# A minibinder for phosphoribosylglycinamide formyltransferase

Our target is a protein from Actinomycetes annotated as phosphoribosylglycinamide formyltransferase.

Here is its sequence: MPHPIMFDEADPLLSRLRALALAFPDAAEKISHGHPAFFTTKVFAYYGGSVKVDGVYRQHEQSVLVLVDPDEREALLVEDRCYVPAYLGAYGWIGVDLTGDTDWDEIDELLDASYRRTAGPRRVAVLDSRRSQHDADRGHRQRRPPRPAR

And here is our starting minibinder, 66 residues long: MEEIKRRYKELEEKDPSYTKEQIAALWKQTVDYAREYLEQGQLEELLKAYTPDEQEIVRLLAASLQ

A model of the two together, with the target as the first chain:
């Protein structure tokens, strides 16, 4: 497969991540230093990162980098699939390795958390409206006038 | 090195999607990768990760490291 930069355009894990990330309000994609990056006014996710082990960089080419709050980051880092990326890790970013067994609902939740920290209140309000409409269609009580318990 | 860093920051700051912290992180990454790839004779592989404007800066950086 062609590898034009630091990722493979035919990578099915990238394709899956891209679909999730680009579904967020105003989300767009660019290439940042060889890696796909997803942004609105600010980058909220990268595909692919690295770690430095004994002076050598090891690439986590099939991973997503997200910015989460410190408590969530601490909780995630106990999991083997999670890592502290070189450089961005100093600023709160966490890497999550992706495989064929990935729980994509969890990845969507991590993207949501990162989006909410970066996209600004107007875009978050649009996201909340979309989720409230979806929840209302399914009978949920969130972000709308209360409904009877189900 | 200071002038090359300044040119890098000016280039990347044109993109509002980066924070100052991200630009600082990406600069440190770029310096370390330039050193590593240059040492292994693979600078041209590294340059594939960068835009043409960024490549000009990375080449200057690599020259300064030799």
């Amino acid at each position: 497969m062609p590898h034009p930069i630091m990722f493979d355009e035919a990578d099915p894990l990238l394709s899956r991540l891209r679909a999730l990330a680009l579904a967020f309000p105003d989300a767009a994609e660019k290439i940042s230093h060889g890696h796909p990056a997803f942004f609105t006014t600010k980058v909220f996710a990268y595909y692919g990162g690295s770690v430095k082990v004994d002076g050598v960089y090891r690439q986590h080419e099939q991973s997503v980098l997200v910015l989460v709050d410190p408590d969530e980051r601490e909780a995630l880092l106990v999991e083997d699939r999670c890592y502290v990326p070189a450089y961005l890790g100093a600023y709160g970013w966490i890497g999550v390795d992706l495989t064929g067994d990935t729980d994509w609902d969890e990845i969507d939740e991590l993207l949501d958390a990162s989006y909410r920290r970066t996209a600004g209140p107007r875009r978050v309000a649009v996201l909340d409206s979309r989720r409230s409409q979806h929840d209302a269609d399914r009978g949920h009580r969130q972000r709308r006038p209360p409904r009877p318990a189900r | 090195m200071e002038e090359i860093k300044r040119r890098y920051k000016e280039l990347e700051e044109k993109d509002p999607s980066y924070t100052k912290e991200q630009i600082a992180a990406l600069w440190k990454q770029t310096v370390d990768y330039a050193r590593e790839y240059l040492e292994q004779g693979q600078l041209e592989e590294l340059l594939k990760a960068y835009t043409p404007d960024e490549q000009e800066i990375v080449r200057l950086l690599a020259a300064s490291l030799q």

The target site combines strand residues such as K30 and Y46, helical L88 and Y91, and loops carrying H33, G34 and Y87. The binder meets it with three helices and their connecting loops. All the structures and binding changes we discuss are computed, with no measurement to confirm them.

## The second and third helices

We begin with E21->L, in the binder's second helix, where glutamate rests against target Y91. Computed binding goes down sharply. The variant cannot be placed reliably, so contacts offer no explanation, and the starting design remains the current lead.

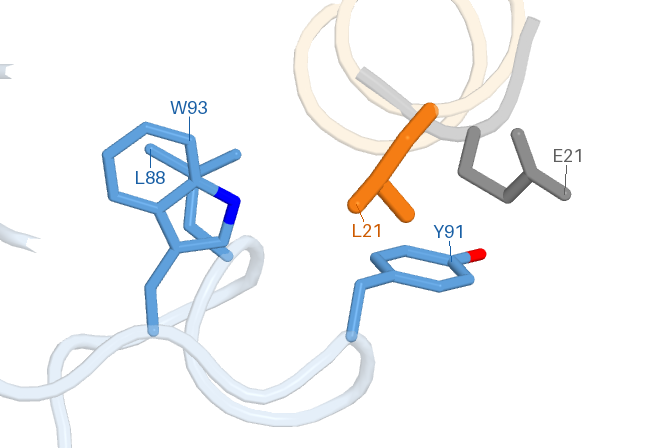
E21->L laid onto the earlier pose near target L88, Y91 and W93, with the old side chain gray, the new one orange and target residues blue. These views use one predicted model apiece and draw its polar contacts as dashes; only those that persist from model to model count as bonds in the text.

Next comes E36->I + E45->Y, in the second and third helices, where neither glutamate keeps a steady target contact. The pair is predicted to improve binding and becomes the current lead. Binder I36 lies against target Y57, while binder Y45 grazes target H3, P4 and I5. Added nonpolar contact probably helps, though we cannot credit either substitution alone.

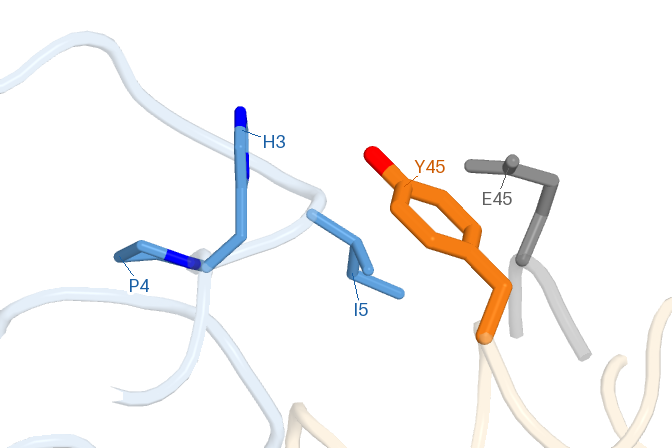
E45->Y beside target H3, P4 and I5.

## Around target H33, Y46 and Y87

Y8->E replaces a first-helix tyrosine that hydrogen-bonds to target H33. This design is far inferior by the score. The glutamate finds no lasting partner, and although binder W27 picks up H33, backbone hydrogen bonds to target T41 and G34 disappear. The tyrosine may help seat the whole binder.

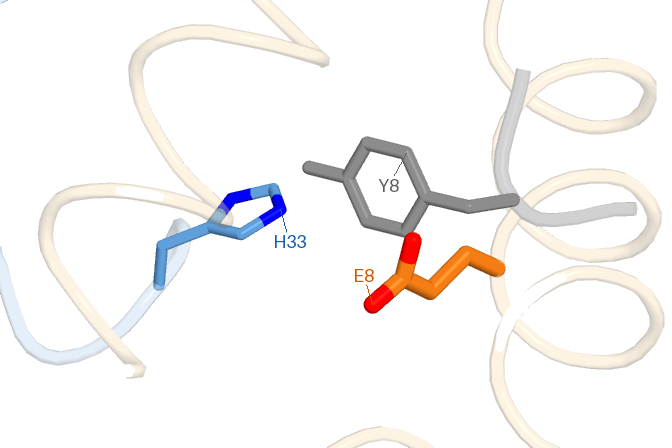
Y8->E beside target H33.

With Q29->F, we change a second-helix glutamine lying against target Y87. The substitution is predicted to destabilize the complex greatly. No dependable pose emerges, so crowding by the rigid ring is only a guess.

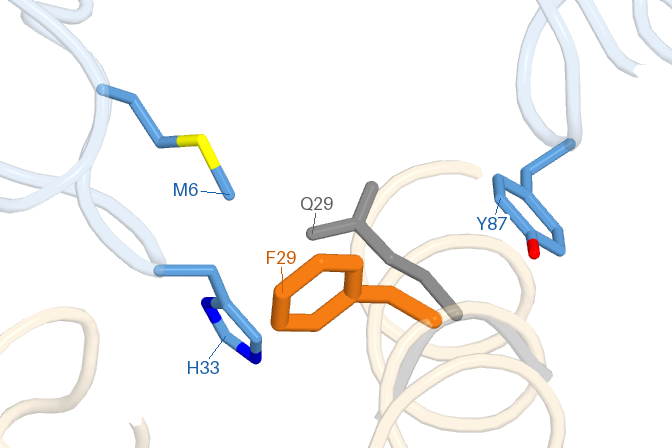
Q29->F laid onto the earlier pose near target M6, H33 and Y87.

On the same helix, Q22->Y replaces a glutamine that hydrogen-bonds to target Y46 and touches target L88. Computed binding goes far down. The binder's placement becomes uncertain; perhaps tyrosine is too large to make that hydrogen bond in the same space.

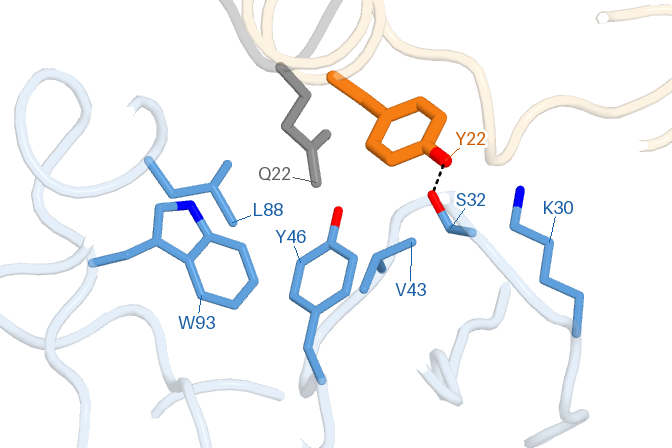
Q22->Y among target K30, S32, V43, Y46, L88 and W93.

Now consider E12->H + Y50->S. First-helix E12 only brushes target H33, while Y50, in a binder loop, sits against it. Together they are predicted to impair binding severely. The new histidine contacts H33, but the serine has no steady partner, and binder A49 loses its backbone bond to target G34. Removing the tyrosine ring may be costly, but the substitutions are not tested separately.

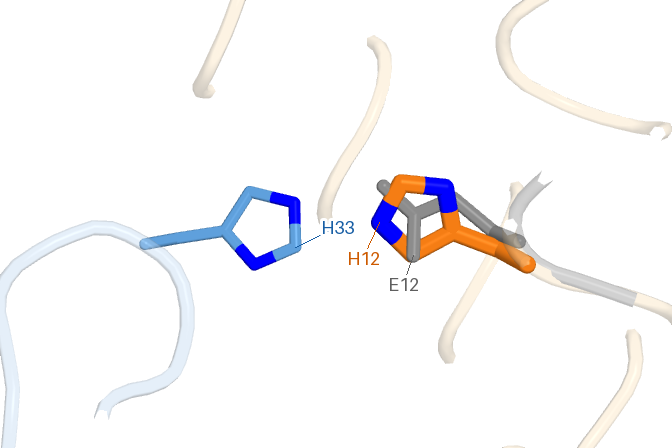
E12->H beside target H33.

L26->M changes a second-helix leucine that also leans on target H33. The design is inferior by the score. Methionine keeps that contact and binder A49 gains one with H33, so the contacts do not explain the decline. A more flexible chain may cost more to hold still.

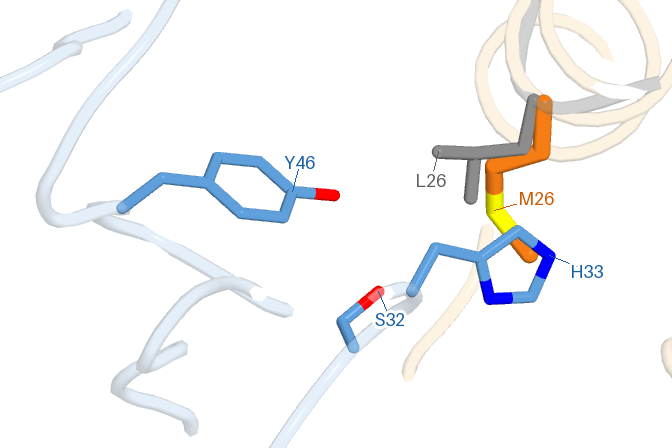
L26->M near target S32, H33 and Y46.

Q22->E returns us to the glutamine that meets target Y46 and L88. Computed binding goes up, and we carry this substitution into the current lead. Glutamate preserves both interactions, although binder Y18 slips off target V43. A carboxylate of nearly the same shape plausibly accepts a stronger hydrogen bond from the Y46 hydroxyl.

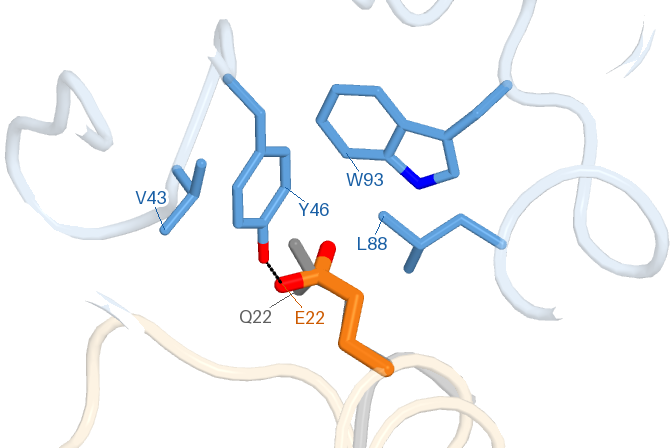
Q22->E among target V43, Y46, L88 and W93.

## The first helix and its adjoining loop

In D15->S + L26->I, we replace a loop aspartate that forms a salt bridge with target K30, along with the leucine against target H33. The combination is predicted to destabilize the complex strongly. There is no trustworthy pose to inspect. Losing the charge pair, putting a beta-branched residue in the helix, or both could be responsible.

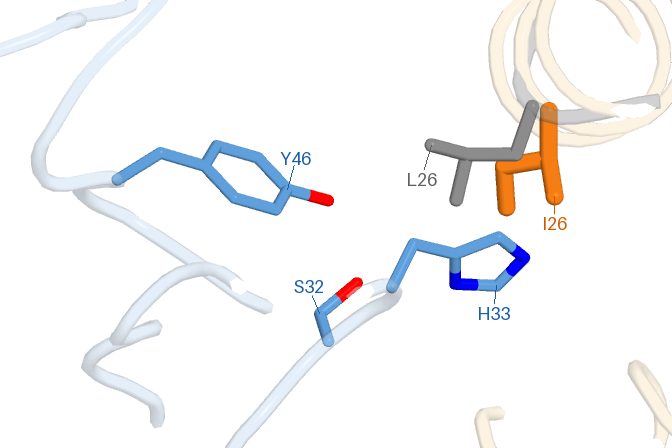
L26->I laid onto the earlier pose near target S32, H33 and Y46.

What about E12->N, at the glutamate that skims target H33? By the score, it is far inferior to the current lead. Asparagine touches H33 just as lightly, but binder T19 leaves target K42, and binder E22 moves its hydrogen bond from target Y46 to W93. Local contacts explain little; asparagine's poor fit in helices might unsettle the neighboring loop.

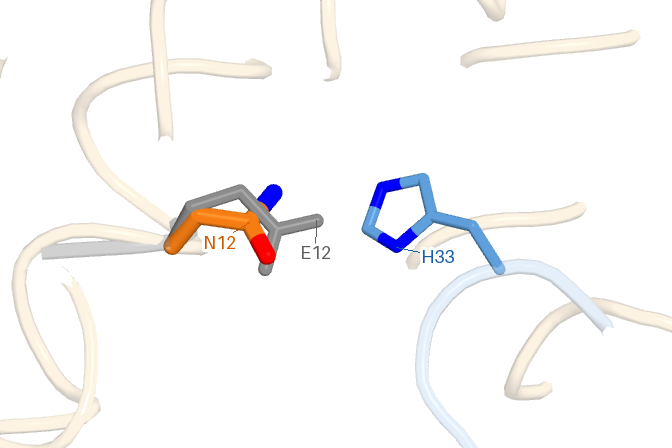
E12->N beside target H33.

## The tyrosine-rich face

D32->E lengthens a second-helix aspartate that, in the current lead, pairs with target K52, hydrogen-bonds to target Y57 and Y87, and rests on Y87. Computed binding goes down steeply. Glutamate keeps the salt bridge and touches Y57, but the tyrosine hydrogen bonds vanish, as does the bond from binder E22 to target Y46. Since charge is unchanged, reach seems to matter.

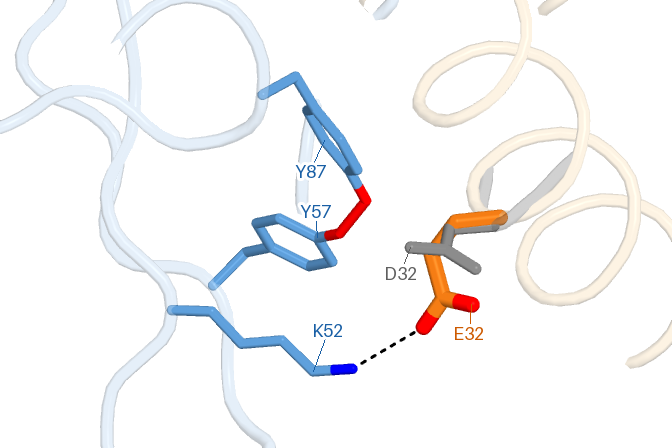
D32->E among target K52, Y57 and Y87.

Along that helix, A25->L replaces an alanine nestled among target Y87, L88 and Y91. It is predicted to impair binding greatly. Leucine touches target Y87, A90 and Y91 but misses L88, and binder E22 again trades target Y46 for W93. The extra bulk probably displaces the helix.

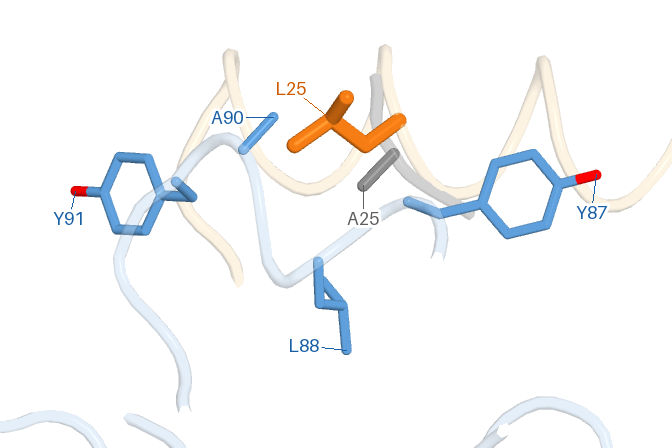
A25->L among target Y87, L88, A90 and Y91.

## Beside target H33 and G34

A49->S alters a third-helix alanine whose backbone hydrogen-bonds to that of target G34. Computed binding goes down. Serine retains the bond, touches target P4 and hydrogen-bonds to its backbone, so the contacts alone do not account for the result. Stripping water from the hydroxyl may cost more than it returns.

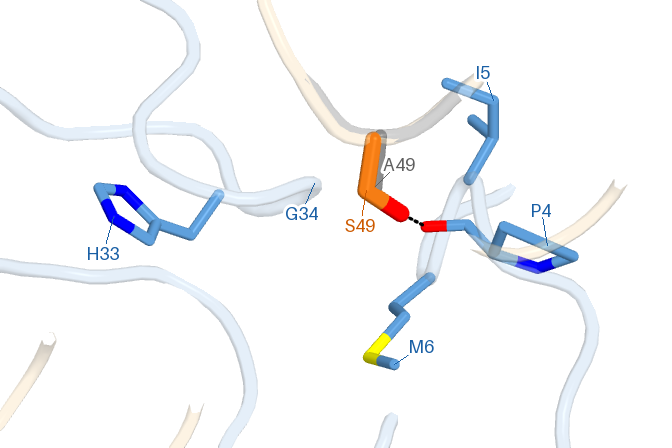
A49->S near target P4, I5, M6, H33 and G34.

E21->K + A49->K changes both the glutamate against target Y91 and the alanine bonded to target G34. This design is far inferior by the score. Those interactions survive, and binder K49 adds contact with target M6 and G34, yet binder E22 switches from target Y46 to W93. Added positive charge or bulk may shift the binder, with neither lysine singled out.

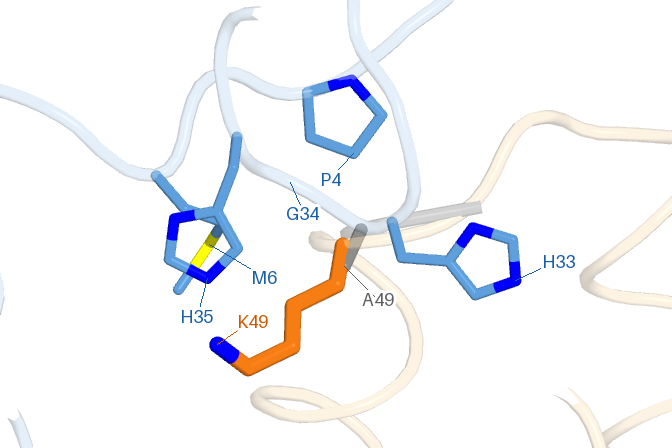
A49->K near target P4, M6, H33, G34 and H35.

With L26->F, we revisit the leucine against target H33. The substitution is predicted to stabilize the complex and joins the current lead. Phenylalanine spans target H33, Y46 and L88, and binder Y18 regains target V43. A broad, rigid ring apparently fills space that leucine and methionine leave open.

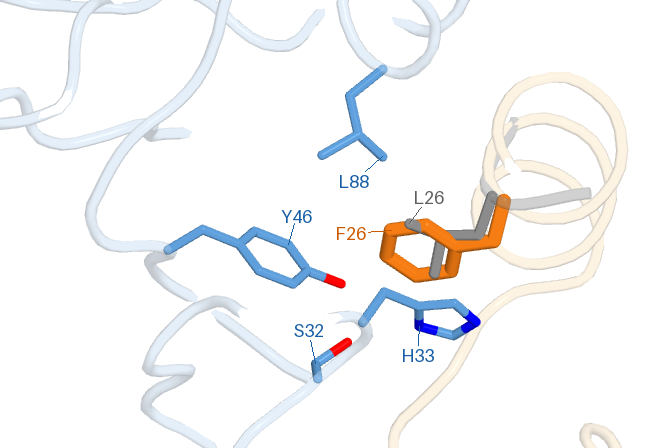
L26->F among target S32, H33, Y46 and L88.

A49->E replaces the alanine that now touches target P4 as well as bonding to target G34. Computed binding goes down a long way. Glutamate still meets P4, but the backbone bond is gone and binder F26 loses target L88. A longer, charged side chain may prevent close approach here.

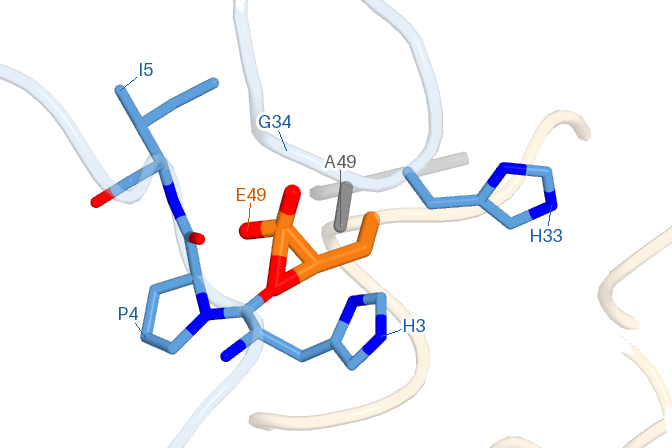
A49->E near target H3, P4, I5, H33 and G34.

## The interface as a whole

The best design carries Q22->E + L26->F + E36->I + E45->Y. It is far superior to the start by the score, and its interface is predicted with confidence.

Here is its sequence: MEEIKRRYKELEEKDPSYTKEEIAAFWKQTVDYARIYLEQGQLEYLLKAYTPDEQEIVRLLAASLQ

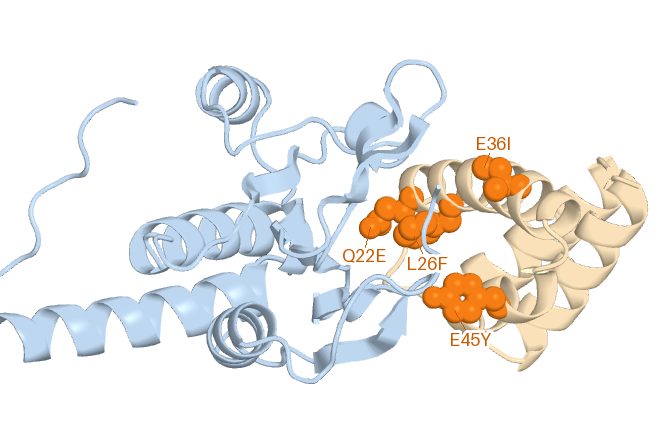
The final complex, with the target pale blue, the binder pale orange and side chains that differ from the start as orange spheres.

So what does this target want? Along the binder's second helix, the predictions favor glutamate at 22 to accept a hydrogen bond from target Y46, phenylalanine at 26 across target H33, Y46 and L88, and a short aspartate at 32 beside target Y87. They also favor binder I36 and Y45 as a pair, covering target Y57 and the N-terminal prolines.

Binder residues 15 to 19 supply a salt bridge to target K30 and backbone bonds to target residues 41 to 43, though none is varied alone. The predictions support keeping binder Y8, E12, E21 and Q29 and, less directly, D15 and Y50. Where the binder comes close, at its positions 25 and 49, they favor alanine. They disfavor bulk at 22 or 25, polar or charged replacements at 49, and changes that gain contacts while sacrificing the hydrogen bonds to target Y46 or G34.